The target is the chaperone modulatory protein CbpM from Paracoccaceae, possibly a single domain of it.

Target sequence: MASLEMSRIRAGVWEGVVTAEGSQPPQLEVVHLERVLPGLEITATEDGRWQLRQPIPPEVLGDGVQTLVLRAGDAVLGDVAILAGQALDEDLRAEIALLRAELDLLKAAFRRHCAETVKASSD

Starting antibody Fv, numbered sequentially along each chain: VH: EVQLVQSGAEVKKPGESLKISCKGSGYTFTDYSIHWVRQAPGQRLEWMGSIEVRDGELAYNQKFKDRFVFSLDTSVSTAYLQISSLKAEDTAVYYCARALLDVAHYWGQGTTVTVSS VL: DIQMTQSPSSVSASVGDRVTITCSASQGIGSYLNWYQQKPGKAPKLLIYHASKLQSGVPSRFSGSGSGTDFTLTISSLQPEDFATYYCQYAYGDQQTFGGGTKLEIK

Folding the sequences together gives this model.
């Protein structure tokens, strides 16, 4: 069965490594608010594992905690919580790496927004 | 077979420049990042930064953002580290490494740089 | 900036011994910690990634544990080829820091 080994957010992309039995790419989807997000890429690595890359649309960066869920059919393999619009208070010191990831996501979203307003949209 | 082959040792004087190459083979160059790590004699490993080959996105350790430039030539699957205005403290072995999600599975053999008057 | 403190700085041990090396982060880093082995004149070799996952081809006598701030590399029964310097690394995005290293020497 498929298993999410690790993941990160970089430059507005949720990247992960998935292990799965067999030689065919696992059938995966990333879901936000029960909607399947477009643009998921799955690439074989040399170790018989699969890299996934899910672009995070700017509209996911709304107020509060936003959750992306990685699924294989009905099985949840993992999730990531995005806290772009929520003020951080009290006892979050241990999550500095997550705060850094949220800032990188926000910077990437702003860069994409600026690029989209200059270039023709090609969704 | 995944390999990273770096350019040969350099002996330089302070104020000069150099460019270290790191050629990847045996894999799809654009699917991974290239990290640069240096190690001065007898010292710990020091992360200098990285370049995401897919989109050219850079991440520099703040210590190295001044005189150190990472670049790519994807047509020949090669990453470069350029160092300008060399100082004696730049004497070190410089490694490139191929990484996936900040995990460096494959390393070049290292390039020894000696900067002396 | 996140600092990584390794302990001990050196350890002297015999073949067959169990050795434990620790690595502490100045603040919580989740499980974004790698362990490397380096022999003199050679590039580092990845042993453990994401705190506890064993890299392919690395002997099972190596194991990693921990999360948050405190991490441990354990070698359950030393072999002659294990005498080297060991580094931990916090690695997430543009904040990546190696520990000071632990030199493991033959007794």
């Amino acid at each position: 069965m498929a298993s999410l080994e690790m993941s990160r957010i970089r430059a507005g992309v949720w990247e992960g490594v998935v292990t799965a039995e067999g030689s065919q790419p696992p059938q995966l989807e990333v879901v936000h608010l029960e909607r399947v997000l477009p643009g998921l890429e799955i690439t074989a690595t040399e170790d018989g594992r699969w890299q996934l890359r899910q672009p995070i649309p700017p509209e996911v960066l709304g107020d509060g905690v936003q959750t992306l869920v990685l699924r294989a059919g009905d099985a949840v393999l993992g999730d990531v919580a995005i806290l772009a619009g929520q003020a951080l208070d009290e006892d979050l010191r241990a999550e500095i790496a997550l705060l850094r990831a949220e800032l990188d996501l926000l910077k990437a979203a702003f860069r994409r927004h600026c690029a989209e307003t200059v270039k023709a949209s090609s969704d | 077979e995944v390999q990273l082959v770096q350019s040969g040792a350099e002996v330089k004087k302070p104020g000069e420049s150099l460019k270290i190459s790191c050629k990847g083979s045996g894999y799809t160059f654009t699917d991974y990042s290239i990290h640069w790590v240096r190690q001065a004699p007898g010292q710990r490993l020091e992360w200098m930064g990285s370049i995401e080959v897919r989109d050219g996105e850079l991440a520099y350790n703040q210590k190295f953002k001044d005189r150190f430039v990472f670049s790519l030539d994807t047509s020949v699957s090669t990453a470069y580290l350029q160092i300008s205005s060399l100082k004696a403290e730049d004497t070190a072995v410089y490694y490139c490494a191929r990484a996936l999600l900040d995990v460096a599975h494959y390393w070049g053999q290292g390039t020894t740089v000696t900067v002396s008057s | 900036d996140i600092q990584m403190t390794q302990s001990p700085s050196s350890v002297s041990a015999s073949v067959g011994d169990r050795v434990t090396i620790t690595c502490s982060a100045s603040q919580g880093i989740g499980s974004y910690l790698n362990w490397y082995q380096q022999k003199p004149g050679k590039a580092p070799k990845l042993l453990i990634y994401h705190a506890s996952k064993l890299q392919s081809g690395v002997p099972s006598r190596f194991s990693g544990s921990g999360s948050g701030t405190d991490f441990t590399l354990t070698i359950s029964s030393l072999q002659p080829e294990d005498f080297a310097t060991y580094y931990c690394q916090y690695a997430y995005g543009d904040q990546q820091t190696f520990g000071g290293g632990t030199k493991l020497e033959i007794k």

All structures and binding outcomes here are computed predictions, not measurements.

## Candidate 1: heavy 54 and 101

The heavy chain changes R to A at position 54 and L to I at position 101. R54, in CDR-H2, forms a salt bridge with target E41 and lies against the like-charged target R53. L101, in CDR-H3, rests on target strand residues M6, S7, R8, E15, G16 and V17.

Set against the starting design, this candidate is predicted to bind far worse. It has no reliable placement, so its contacts are unknown. Alanine cannot keep the salt bridge, and isoleucine's branch near the backbone may fit the strands poorly.

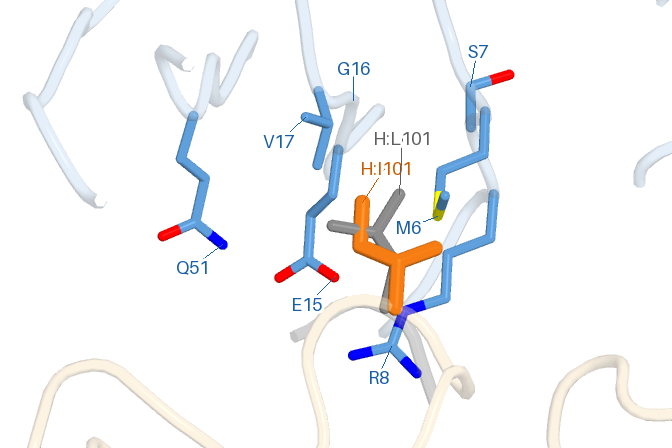
Heavy L to I at position 101, with the old side chain gray, the new one orange, and target residues including M6, R8 and V17 blue. Throughout, dashed lines are the polar contacts of just the one model drawn; the description keeps to bonds found in a majority of the models.

## Candidate 2: heavy 101 and 103

The heavy chain changes L to M at position 101 and V to I at position 103. Both original residues touch target M6, and L101 also covers the neighboring strand surface.

With these changes, predicted binding is diminished, and the complex is uncertain. Both replacements stay hydrophobic, which suggests that shape matters here too, though either could be responsible.

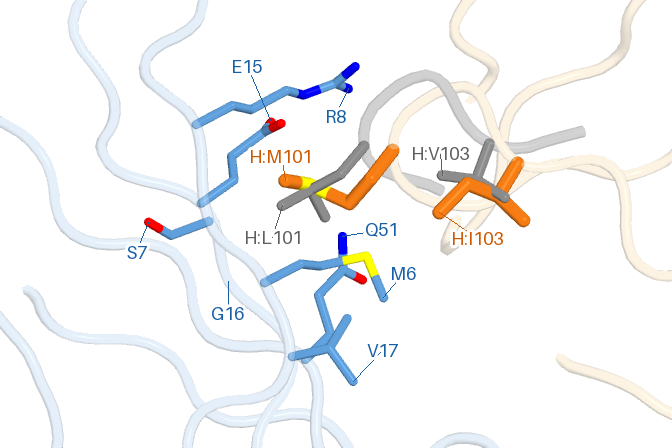
Heavy L to M at position 101 and V to I at position 103, near target M6, R8 and V17.

## Candidate 3: light 56

The light chain changes S to K at position 56, in CDR-L2. The serine makes no consistent contact with the target.

Predicted binding is preserved at about the same level, and the starting design stays in place. The lysine lies against target loop residue D47 and forms a salt bridge with it. Such a pair may gain little over contact with water.

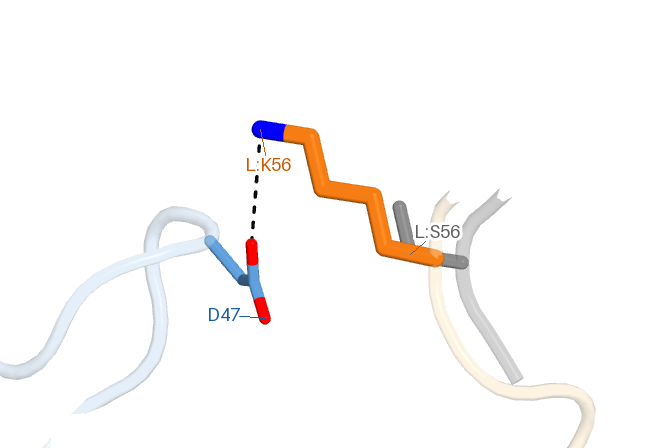
Light S to K at position 56, beside target D47.

## Candidate 4: heavy 101 and light 53

Heavy L changes to Y at position 101, and light K to R at position 53. L101 sits on the target strands, while K53, in CDR-L2, leans on target E5.

Compared with the starting design, modelled binding is far inferior, with no dependable docking. Arginine keeps the charge, so a poorly fitting tyrosine ring is the more natural suspect, but neither change is tested alone.

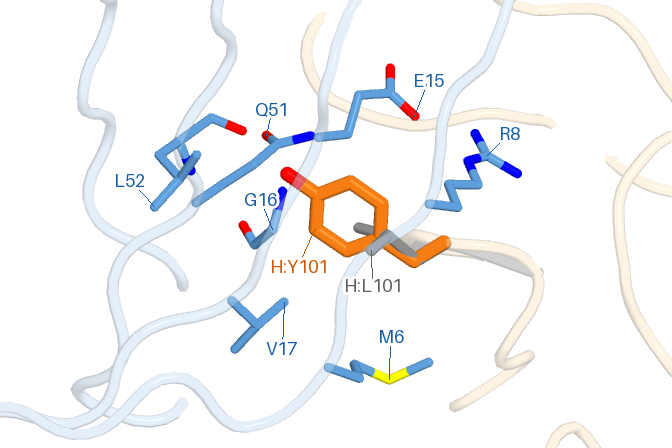
Heavy L to Y at position 101, overlaid on the earlier pose near target M6, R8 and V17.

## Candidate 5: heavy 26 and 52

The heavy chain changes G to R at position 26 and E to R at position 52. G26, in CDR-H1, has no regular target contact. E52, in CDR-H2, forms salt bridges with target R8 and R10.

In their presence, computed binding falls sharply and no clear complex emerges. Reversing the charge beside target arginines probably turns attraction into repulsion. Losing the glycine could also strain CDR-H1.

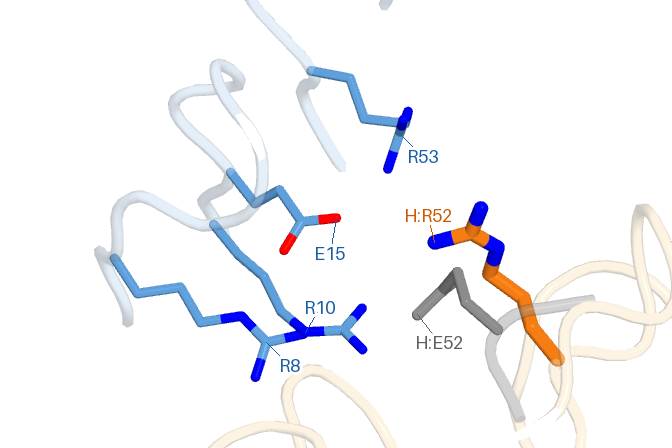
Heavy E to R at position 52, near target R8, R10, E15 and R53.

## Candidate 6: light 94

The light chain changes D to N at position 94, in CDR-L3. The aspartate does not engage the target consistently.

Predicted binding is essentially unchanged, and the change is not kept. Asparagine also stays clear of the target, so this charge seems to matter little.

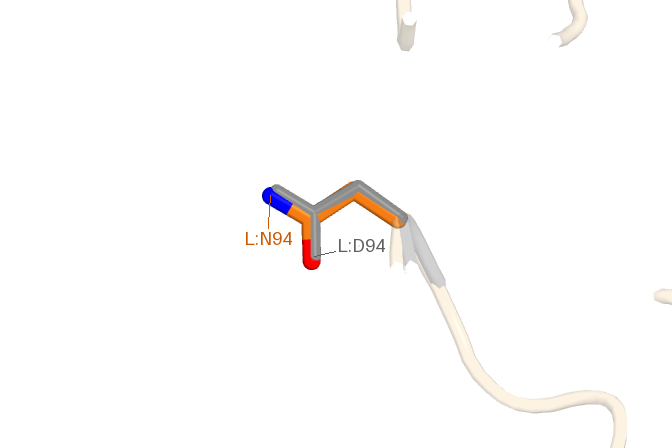
Light D to N at position 94, with no target residue close enough to be drawn.

## Candidate 7: heavy 101 and light 32

Heavy L changes to F at position 101, and light Y to W at position 32. L101 covers the strand surface, and light Y32, in CDR-L1, hydrogen bonds to the backbone of target S7.

Against the starting design, this candidate is expected to bind far worse, and its placement is unresolved. Tryptophan lacks the tyrosine hydroxyl, and phenylalanine may not match the space leucine fills.

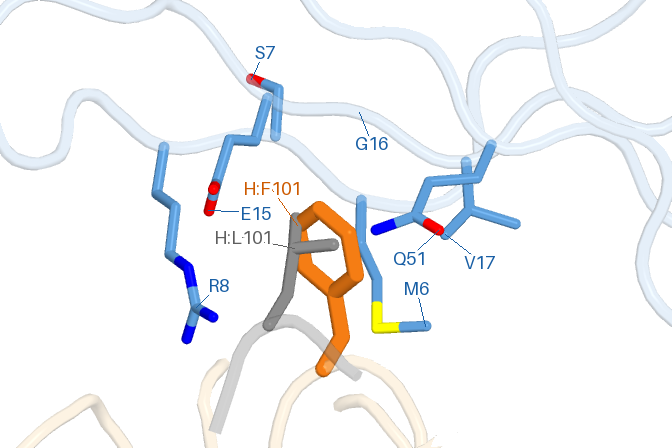
Heavy L to F at position 101, among target M6, S7, R8, E15 and V17.

## Candidate 8: heavy 99 and light 55

Heavy A changes to G at position 99, in CDR-H3, and light Q to E at position 55, in CDR-L2. Neither original residue holds a target contact.

With this pair, predicted binding is enhanced, and the candidate becomes the best design so far. Light E55 forms a salt bridge with target R49, while heavy G99 remains out of contact. The added charge pair is a plausible cause, but glycine may also help the loop settle.

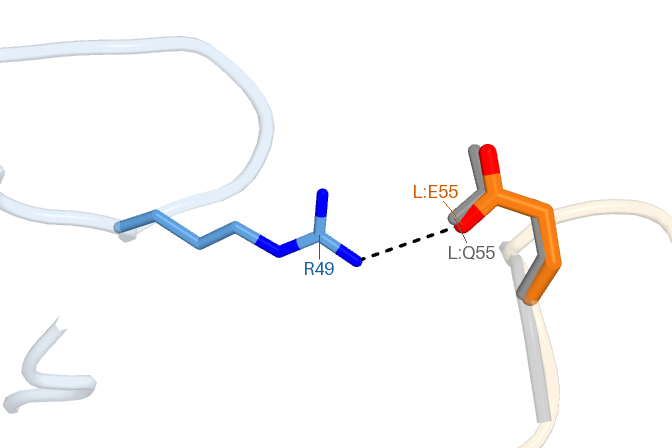
Light Q to E at position 55, beside target R49.

## Candidate 9: heavy 98 and 102

In CDR-H3, R changes to H at position 98 and D to Q at position 102. Heavy R98 forms a salt bridge with target E46, and heavy D102 with target R8.

Predicted binding is greatly diminished from the best design so far, and the docking is unreliable. Glutamine is neutral and histidine mostly so, which probably removes both charge pairs.

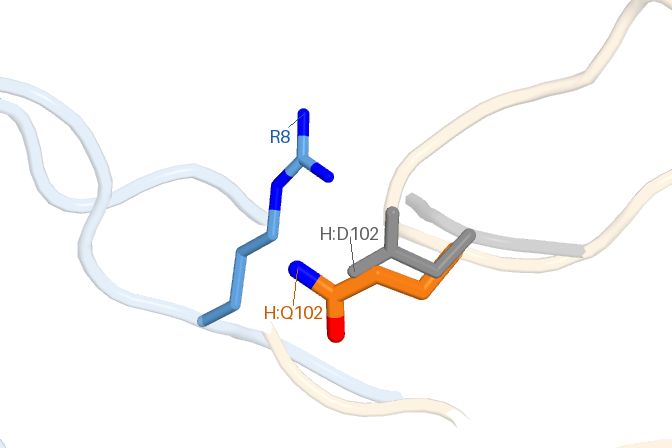
Heavy D to Q at position 102, overlaid on the earlier pose beside target R8.

## Candidate 10: heavy 55 and 98

The heavy chain changes D to F at position 55 and R to Q at position 98. D55, in CDR-H2, pairs with target R10, and R98 with target E46.

Next to the best design so far, modelled binding is far inferior, with no trustworthy complex. Neither replacement can form a salt bridge. Both candidates that replace R98 fare badly, but each also removes an aspartate, so its own share is unknown.

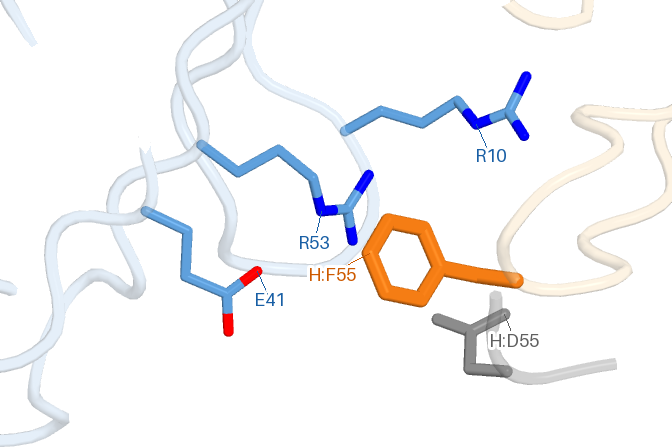
Heavy D to F at position 55, near target R10, E41 and R53.

## Candidate 11: heavy 100 and light 56

Heavy L changes to I at position 100, and light S to D at position 56. L100, in CDR-H3, rests against target V17 and Q51, while S56 now grazes target D47.

With these changes, predicted binding drops steeply. Heavy I100 only brushes target M6, V17, T45 and Q51, and light D56 only brushes target R49. Heavy D55 also loses its salt bridge with target R10. Isoleucine seems to fill the site loosely, and the added aspartate may be unwelcome near target D47.

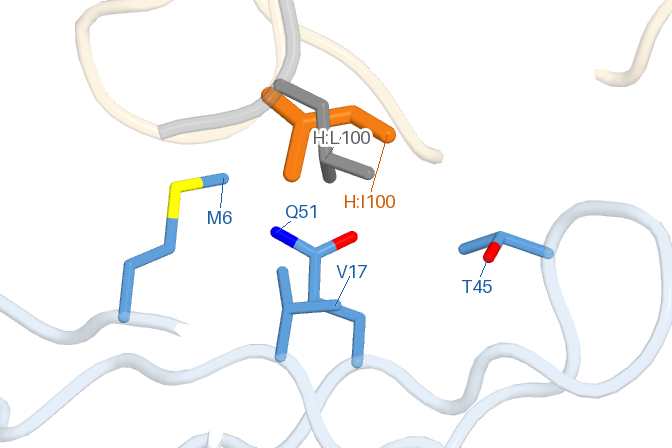
Heavy L to I at position 100, near target M6, V17, T45 and Q51.

## Candidate 12: heavy 54 and 101

The heavy chain changes R to H at position 54 and L to W at position 101. R54 now lies against target R53 without bridging to E41, and L101 still covers the strands.

Computed binding is much diminished, and the placement is uncertain. Histidine should ease the like-charge encounter, but any relief is outweighed. Every candidate replacing L101 fares worse, which suggests a preference for leucine's shape, although each carries a second change.

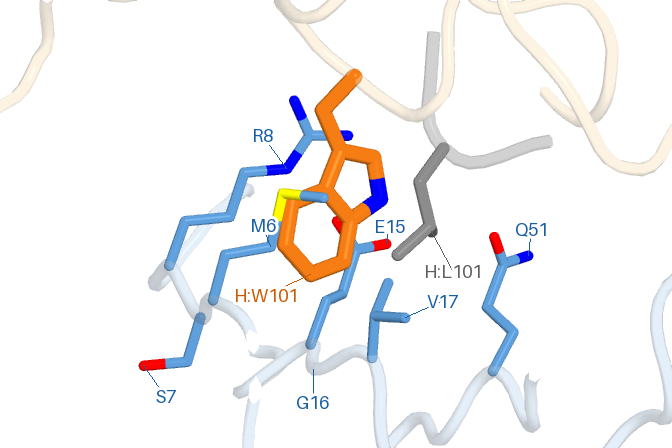
Heavy L to W at position 101, among target M6, R8, E15 and V17.

## Candidate 13: light 56 and 93

The light chain changes S to K at position 56 and G to I at position 93. S56 grazes target D47, and G93, in CDR-L3, has no lasting contact.

Set against the best design so far, this candidate has superior predicted binding, and both changes carry forward. K56 again forms a salt bridge with target D47, and I93 lies against target R10. The pose shifts, giving heavy D31 a backbone hydrogen bond to target Q51 and bringing heavy Y32 onto target T45.

The lysine alone made little difference earlier, which points toward isoleucine covering the nonpolar stem of R10. However, light E55 was absent then, so the credit remains uncertain.

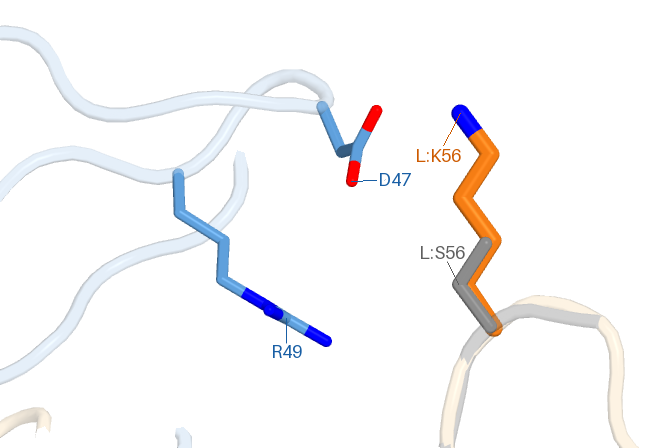
Light S to K at position 56, overlaid on the new pose near target D47 and R49.

## Candidate 14: heavy 106

The heavy chain changes Y to M at position 106, in CDR-H3. The tyrosine only skims target D47.

With methionine, predicted binding is enhanced, giving a new best design so far. M106 itself only skims target E46, so its contacts do not explain the gain. The pose shifts again: heavy framework residue V2 meets target E46, and heavy L100 gains target M6 and R49. Replacing the rigid ring may let these neighbors settle closer.

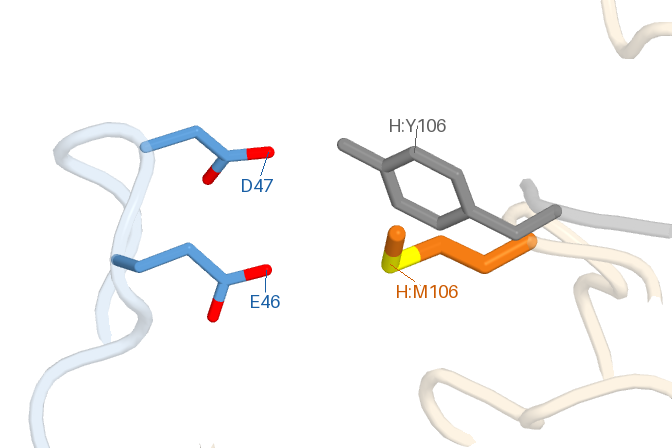
Heavy Y to M at position 106, near target E46 and D47.

## Candidate 15: heavy 32 and 100

The heavy chain changes Y to Q at position 32 and L to F at position 100. Y32, in CDR-H1, rests on target T45 and hydrogen bonds to target E46. L100 contacts target M6, V17, R49 and Q51.

Predicted binding is greatly diminished, and neither change is kept. Q32 loses the hydrogen bond and only grazes target T45 and Q51, while F100 trades target M6 for T45. Heavy V2 also leaves target E46, and light Y49 leaves target E5. Losing the tyrosine, reshaping position 100, or both may unsettle the fit.

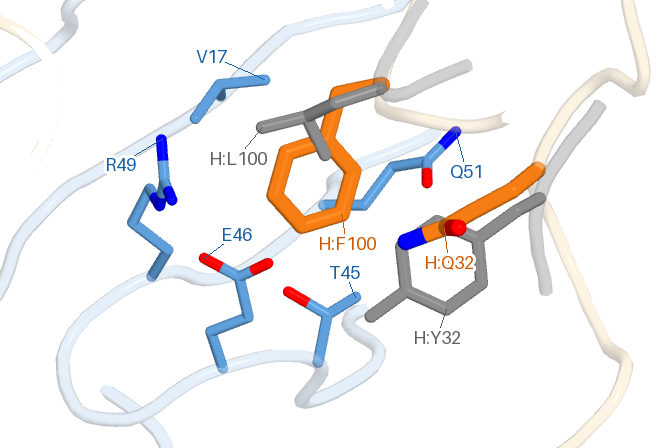
Heavy Y to Q at position 32 and L to F at position 100, overlaid on the new pose near target V17, T45, E46, R49 and Q51.

## The final design and what the predictions favor

Candidate 14 is the best overall, carrying heavy G99 and M106 with light E55, K56 and I93. It is predicted to bind far better than the start, with a confidently modelled interface.

Final sequence: VH: EVQLVQSGAEVKKPGESLKISCKGSGYTFTDYSIHWVRQAPGQRLEWMGSIEVRDGELAYNQKFKDRFVFSLDTSVSTAYLQISSLKAEDTAVYYCARGLLDVAHMWGQGTTVTVSS VL: DIQMTQSPSSVSASVGDRVTITCSASQGIGSYLNWYQQKPGKAPKLLIYHASKLEKGVPSRFSGSGSGTDFTLTISSLQPEDFATYYCQYAYIDQQTFGGGTKLEIK

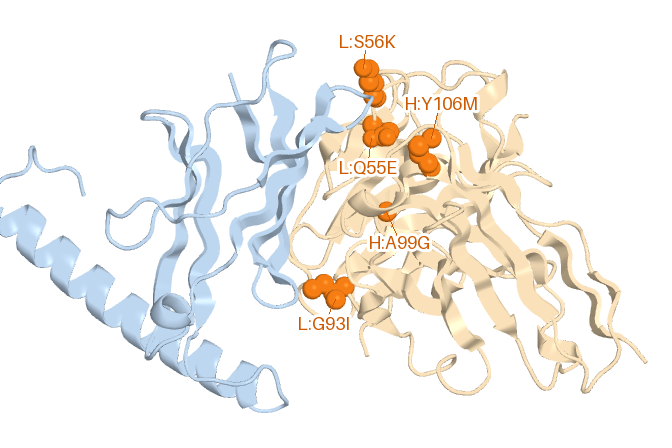
The final complex, with the target pale blue, the binder pale orange, and side chains that differ from the start as orange spheres.

The predictions favor a closely fitted aliphatic center: heavy L100, L101 and V103 on the target strands around M6 and V17. Around it they favor complementary charges. Heavy E52 and D102 meet target R8, heavy D55 and E57 meet target R10, light E55 meets target R49, and heavy R98 meets target E46.

Tyrosines combine surface contact with hydrogen bonding: heavy Y32 bonds to target E46, and light Y32 and Y92 to the backbones of target S7 and I9. At the edges, the predictions favor light I93 against target R8 and R10, light K56 beside target D47 (finally through a backbone hydrogen bond), and methionine over tyrosine at heavy 106.

They argue against reshaping the central leucines, even conservatively, removing or reversing the paired charges, and replacing either Y32. These cautions come from paired changes, so they are less certain for any single position.